The target is an AcrR family DNA-binding transcriptional regulator from Actinomycetes.

Target sequence: MPRVPAGERRQEFVNAAVEVIAAHGIDGATTRRIAEQARAPLATLHYCYDSKEDLFADVFDFVAARFQSVLADSDPHAGLAVTARELLRGVIGCYFESHSFAATTLELFSWAQRQPENRGTGVYERAFDTMRTILRNADQEKQLTAEAIDDIIDVIAALADGFAINWLTRGGQTLADEQLNLVTSVLDSWLAARIGQAAAKRPRSRSRVKAASNRST

Starting minibinder: MEEYYRIVRELYRILKAMGNYTQLAEYLVKRTYRLIRRAEANPENSAAEIAMVEMLLEKIRERIRAGAQ

Structure prediction before any mutation:
Amino acid sequence: MPRVPAGERRQEFVNAAVEVIAAHGIDGATTRRIAEQARAPLATLHYCYDSKEDLFADVFDFVAARFQSVLADSDPHAGLAVTARELLRGVIGCYFESHSFAATTLELFSWAQRQPENRGTGVYERAFDTMRTILRNADQEKQLTAEAIDDIIDVIAALADGFAINWLTRGGQTLADEQLNLVTSVLDSWLAARIGQAAAKRPRSRSRVKAASNRST
Amino acid sequence: MEEYYRIVRELYRILKAMGNYTQLAEYLVKRTYRLIRRAEANPENSAAEIAMVEMLLEKIRERIRAGAQ
């Protein structure tokens, strides 16, 4: 009988780890519980992973990949404001799609801050890099600095993680709908003011001189 | 994949008829539709997309049941 390939077996343990961390917290996520959740022998888990820390590194990669999958759905021609809103909705959507995913993601962020070598920064770095690329492409007139782009990403992350904590704590579909509407409105209002400020700071005379030069006959 | 398109369209109609096609409902429907398209475009390597489609369809059904109570 064919054996399950090692890569598929590792993914089964990652999926199980997400559920176990959500149910028992990171301290309660023992390899025995993870193997039981995966419906696999503990010896098979130890064959796939040398340590629980190596398994959790793959859980981090899984979390990062899920966010990247959703963020890749953004329309690059939608304009800066629409793109930023869709990124916020996408991050919140990842949390909303699965209670276990949301709970585990927040547990892993807290745990990673206590680990040597900043293991948790990799998830933030991959998601932030993806959003940065998308927002830079959406800012086709290059009206924002790199710092301004990073501010938008920080606001998106803060609003989305605040949503996740409120939703996990208080629950309910009505709350989730109300909170998404609220944080979308906050982002829209803040971003509109920021784009207006950036447009006012652009050197018009440099652009005007170039345009006048081109129109001379 | 035609069956998945038919199912998501029906769930969309139910959400609209309930008067509760919110930003989250729209997110779930659009995400499902995009994943069906990805699976269609690469049928030999679509197991992950199909698993996600089935999970999201169930999430939409749960939403409908909660609103019906």

Every structure and binding outcome here was computed from a model of the interface, so each is a prediction rather than a measurement.

## Candidate 1: Tyr27, Arg31 and Arg63

The predicted effect on affinity of histidine in place of Tyr27, tyrosine in place of Arg31 and leucine in place of Arg63 was severely detrimental. In the starting binder, Tyr27 lay against the target's Val70 and Gly93 and hydrogen-bonded to its Glu97. Arg31 formed salt bridges with the target's Asp73 and Glu97, as Arg63 did with its Asp177.

The mutated binder could not be placed reliably on the target. Removing positive charges from opposite an acidic surface was a plausible cause, though no single mutation could be blamed. The starting design remained the running best.

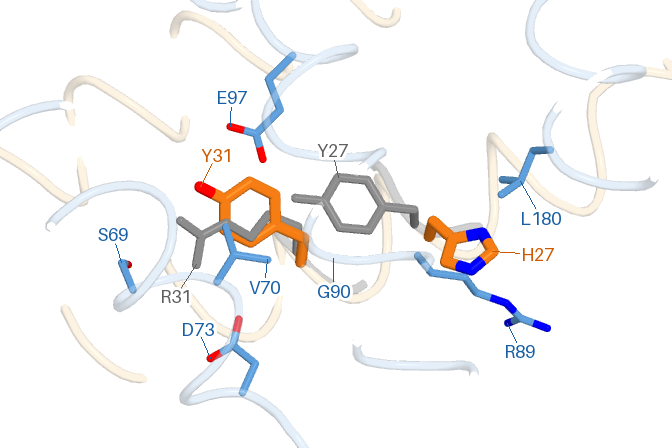
Histidine in place of Tyr27 and tyrosine in place of Arg31, laid onto the earlier pose, with old side chains gray, new ones orange and target residues, including Asp73 and Glu97, blue. Only one of the repeated predictions is pictured each time, with dashes for its possible hydrogen bonds; the discussion ignores those that don't recur across predictions.

## Candidate 2: Leu28

With proline in place of Leu28, predicted binding weakened sharply. The leucine, in the binder's second helix, had rested against the target's Phe96, and the variant had no dependable bound structure. Proline lacks the backbone hydrogen that a helix uses for hydrogen bonding, so it may have distorted the helix as well as removing a hydrophobic contact.

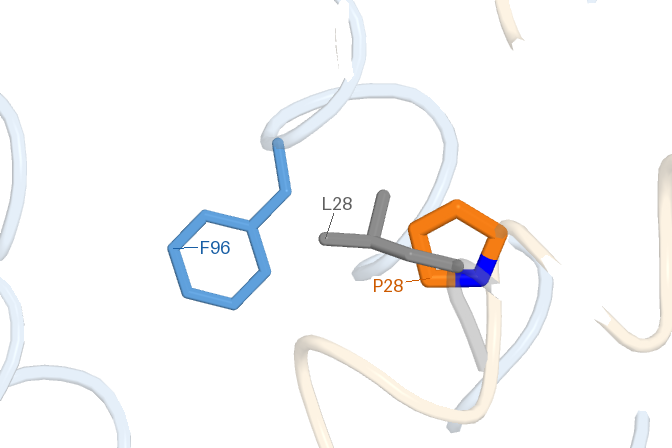
Proline in place of Leu28, beside the target's Phe96.

## Candidate 3: Met52

According to the model, glutamate in place of Met52 likely had no effect on binding. The methionine, in the third helix, had leaned on the target's Arg66. Glutamate turned that contact into a salt bridge but also brought its negative charge near the target's Glu97. Attraction and repulsion may have cancelled, and the mutation was not kept.

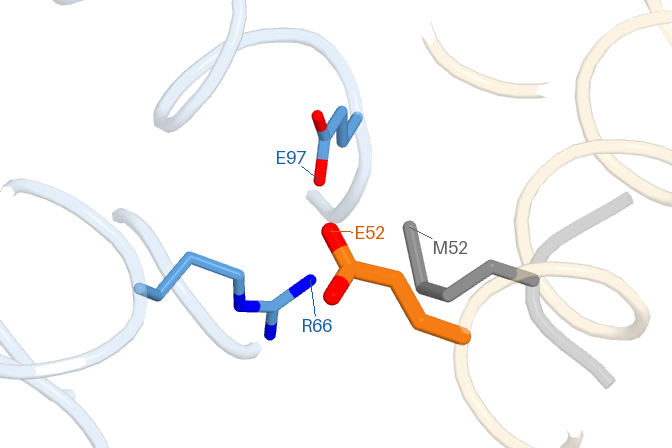
Glutamate in place of Met52, with the target's Arg66 and Glu97.

## Candidate 4: Arg34

The binder with asparagine in place of Arg34 was predicted to grip the target more tightly. The arginine, in the second helix, had touched the target's Asp73 without forming a salt bridge. Asparagine kept the contact and added a hydrogen bond, while the binder's Arg31 settled against the target's Ser69.

Since the binder's Arg31 and Arg38 already paired with that aspartate, a short, neutral side chain may have suited the spot better than another positive charge. This candidate became the running best.

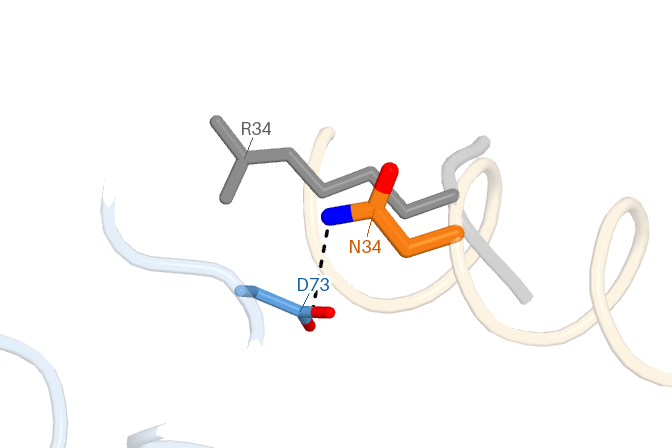
Asparagine in place of Arg34, beside the target's Asp73.

## Candidate 5: Leu24, Glu26 and Arg63

The variant with methionine in place of Leu24, aspartate in place of Glu26 and tyrosine in place of Arg63 performed better against the target than the running best in the model. Met24 kept leucine's contacts with the target's Phe96, Ala176 and Leu180 but not Asp177. Asp26 preserved the salt bridge to the target's Arg89, which the binder's Tyr27 now touched too.

Tyr63 replaced arginine's salt bridge to the target's Asp177 with a hydrogen bond, bonded through its backbone to the target's Gln173, and reached its Phe96. An aromatic ring with a hydroxyl plausibly suited this partly hydrophobic, partly polar patch, although this candidate alone could not assign credit. All three mutations were carried forward.

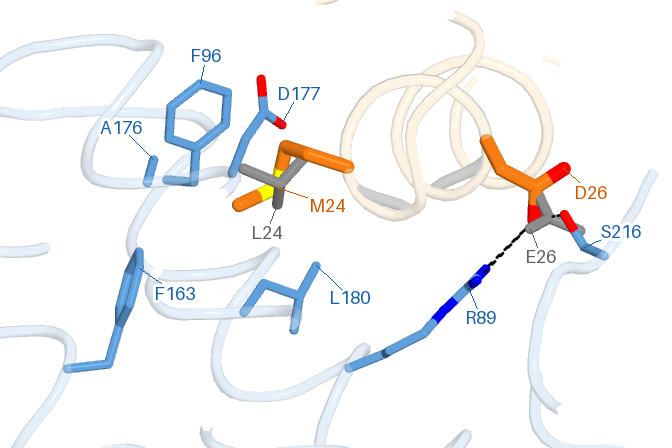
Methionine in place of Leu24 and aspartate in place of Glu26, with target residues including Arg89, Phe96, Ala176 and Leu180.

## Candidate 6: Met52

The computed effect on affinity of aspartate in place of Met52 was beneficial. Like glutamate earlier, aspartate replaced simple packing with a salt bridge to the target's Arg66, but it avoided the close approach to the target's Glu97. Being one carbon shorter may have made the difference, though the two acids were tried in different backgrounds.

The binder's Thr22 lost its hydrogen bond to the target's Asp177, and Tyr27 drew away from the target's Arg89. Even so, Asp52 joined the running best.

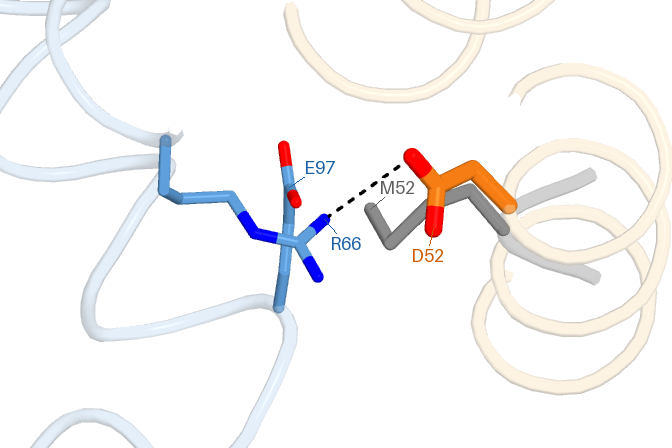
Aspartate in place of Met52, with the target's Arg66 and Glu97.

## Candidate 7: Tyr63

With threonine in place of Tyr63, modelled binding weakened. Threonine still touched and hydrogen-bonded to the target's Gln173, but it lost tyrosine's contacts with the target's Phe96 and Asp177. The binder's Thr22 regained its hydrogen bond, evidently without making up the loss. This suggested that the reach of the tyrosine mattered, and Tyr63 stayed.

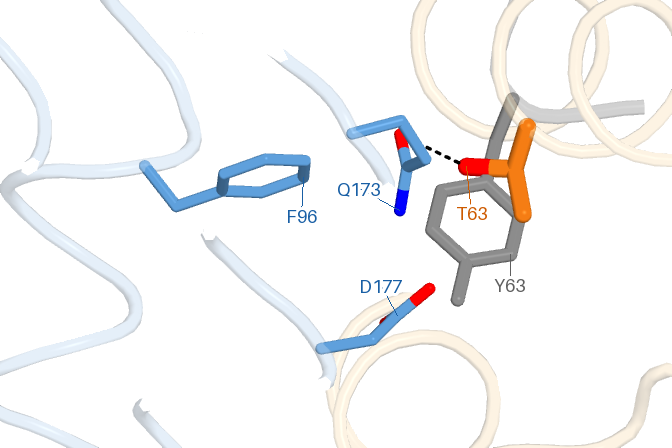
Threonine in place of Tyr63, with the target's Phe96, Gln173 and Asp177.

## Candidate 8: Ile7

From what the model said, threonine in place of Ile7 likely left binding unchanged. This position lay in the first helix, and neither side chain made lasting contact with the target, which probably explained why a more polar residue was tolerated. The running best kept its isoleucine.

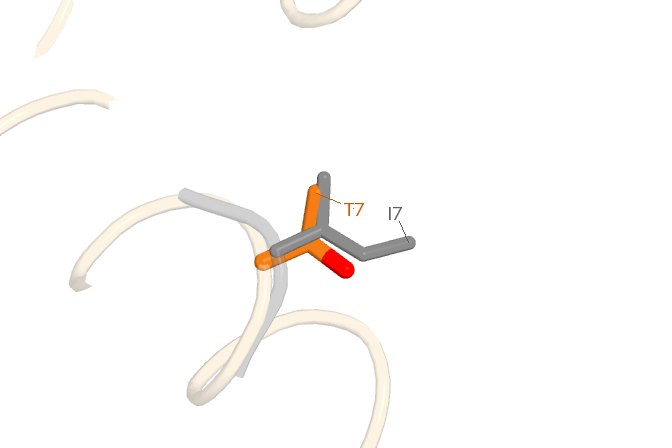
Threonine in place of Ile7, with no target residue near enough to draw.

## Candidate 9: Leu35

The binder carrying histidine in place of Leu35 was expected to grip the target far less tightly. Both side chains only grazed the target's Ser69 from the second helix, so their own contacts did not explain the drop.

Nearby, however, the binder's Arg31 and Arg38 lost their hydrogen bonds to the backbone of that serine. Leucine may have helped position these arginines in a way that a polar ring could not. The mutation was dropped.

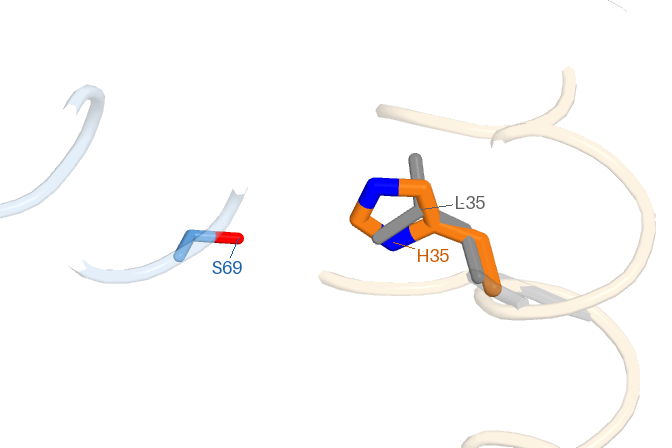
Histidine in place of Leu35, near the target's Ser69.

## Candidate 10: Val8

In the prediction, the variant with leucine in place of Val8 performed on par with the running best. Neither residue engaged the target steadily, and the first helix apparently had room for a slightly larger hydrophobic side chain. Valine was retained.

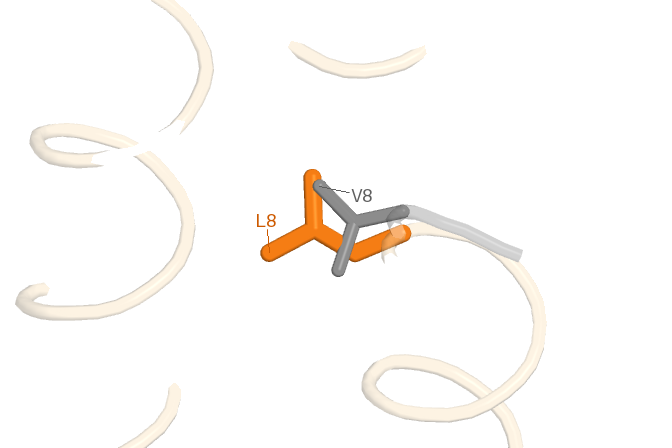
Leucine in place of Val8, with no target residue close enough to show.

## Candidate 11: Arg6

For glutamate in place of Arg6, no effect on affinity was expected. The mutation reversed a charge in the first helix, but neither the old nor the new side chain had a persistent partner on the target. Charge seemed to matter little here, and the running best was unchanged.

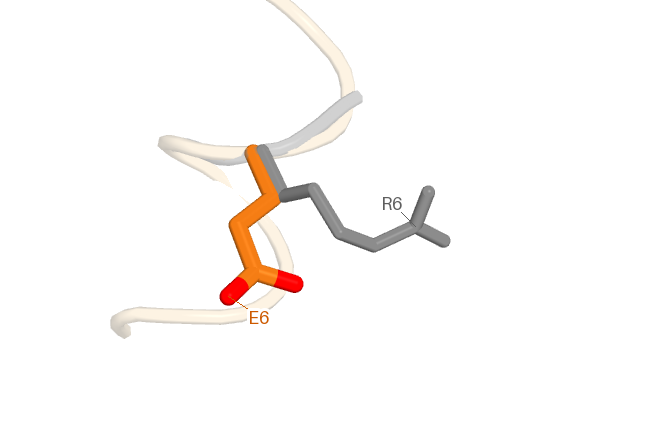
Glutamate in place of Arg6, with no target residue within drawing range.

## Candidate 12: Met55

With histidine in place of Met55, predicted binding held steady. The methionine, in the third helix, had only brushed the target's Arg66 and Glu97, whereas histidine hydrogen-bonded to the backbone of that glutamate. A bond at the edge of an interface often just replaces one with water, which may be why it brought no clear gain. It was not carried forward.

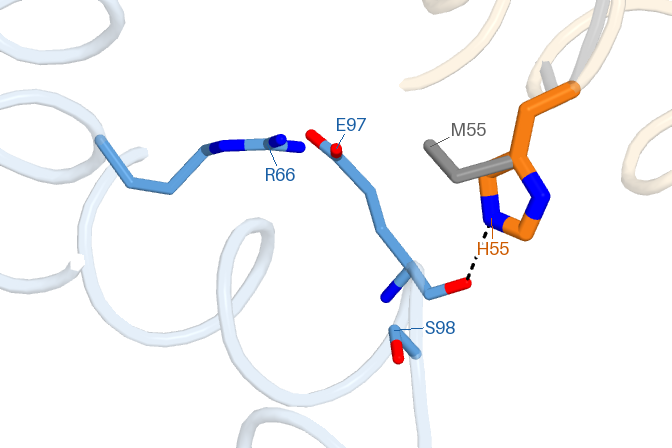
Histidine in place of Met55, with the target's Arg66, Glu97 and Ser98.

## Candidate 13: Leu28, Arg31 and Leu56

By the model's account, tyrosine in place of Leu28, lysine in place of Arg31 and phenylalanine in place of Leu56 likely diminished binding greatly. Tyr28 made only glancing contact with the target's Phe96, where leucine had packed against it. Lys31 skimmed the target's Val70 and lost arginine's bonds to the target's Ser69, Asp73 and Glu97. Phe56 lay against the target's Glu97 as leucine had, but the binder's Tyr27 lost its hold on that residue.

Lysine keeps the charge but lacks arginine's broad, flat tip, which can serve several partners at once. That could have contributed, though the mutations' effects could not be separated. None was kept.

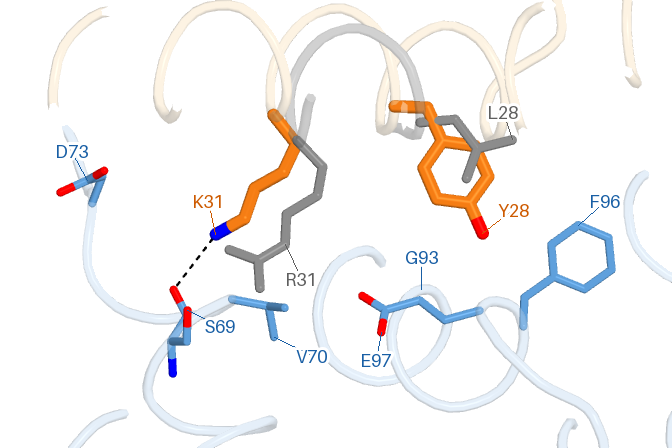
Lysine in place of Arg31 and tyrosine in place of Leu28, with target residues including Ser69, Asp73, Phe96 and Glu97.

## Candidate 14: Leu28

The form with serine in place of Leu28 was computed to grip the target much less tightly. Serine gained a hydrogen bond to the target's Glu97 but gave up the packing against its Phe96. The binder's Lys59 and Tyr63 also lost their hydrogen bonds to the target, and extra contacts by its Met24 and Tyr27 did not compensate.

Together with the proline and tyrosine candidates, this pointed to a need for a hydrophobic side chain of roughly leucine's shape. Leu28 stayed.

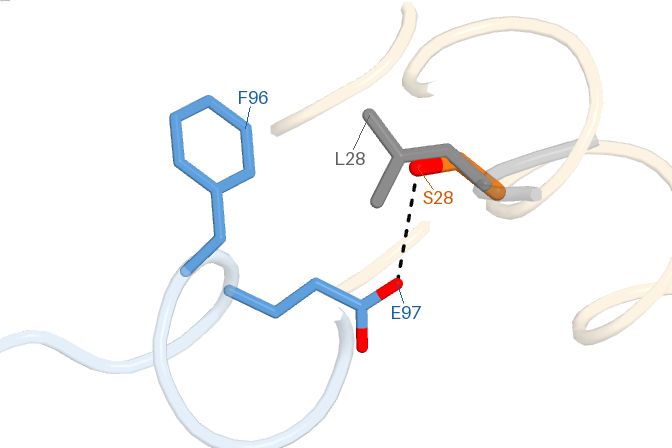
Serine in place of Leu28, with the target's Phe96 and Glu97.

## Candidate 15: Leu35

Against the target, the variant with glycine in place of Leu35 was predicted to perform worse than the running best. Leucine's faint contact with the target's Ser69 disappeared. The binder's Arg31 lost its hydrogen bond to that serine's backbone and its salt bridge to the target's Asp73, although the binder's Thr22 and Tyr27 gained contacts.

Glycine cost less than histidine had, but both disturbed Arg31, supporting the idea that leucine braced this part of the binder. The leucine was retained.

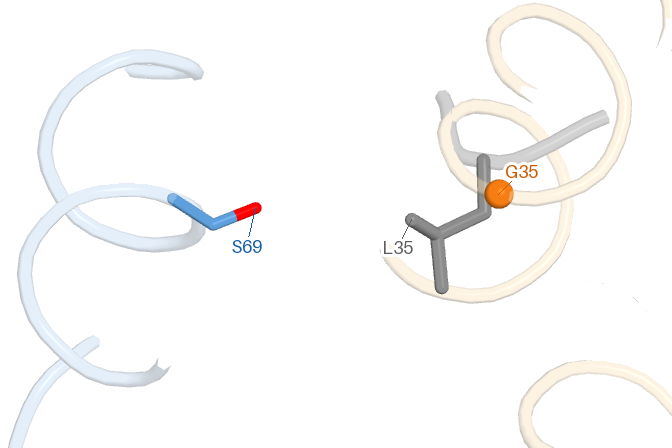
Glycine in place of Leu35, near the target's Ser69.

## The best design and what the target wants

Candidate 6 was the best overall, with predicted binding far better than that of the start. It carried methionine in place of Leu24, aspartate in place of Glu26, asparagine in place of Arg34, aspartate in place of Met52 and tyrosine in place of Arg63.

Final sequence: MEEYYRIVRELYRILKAMGNYTQMADYLVKRTYNLIRRAEANPENSAAEIADVEMLLEKIREYIRAGAQ

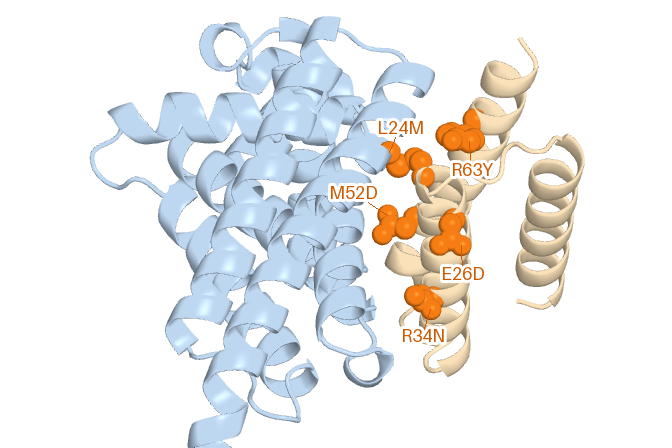
The whole final complex, with the target pale blue, the binder pale orange and the side chains that differ from the start as orange spheres.

The predictions favored an interface carried by the binder's second and third helices, with hydrophobic cover for the target's Phe96. That meant leucine at binder position 28, a nonpolar residue such as methionine at 24, and a tyrosine at 63 that also reached the target's Gln173 and Asp177.

Around that patch, they favored well-placed polar partners. Arginine at binder position 31 linked the target's Ser69, Asp73 and Glu97, flanked by the binder's Tyr27 and Arg38, though none of the three was mutated alone. Neutral asparagine beat arginine at 34. Aspartates at 26 and 52 met the target's Arg89 and Arg66, with the clearer evidence for a short acid at 52.

The predictions argued against proline or a small polar residue at binder position 28, a short side chain at 63, and combinations that removed Arg31. They also favored keeping Leu35, even though it hardly met the target. The mutations tried at positions 6, 7, 8 and 55 were tolerated but offered no predicted gain.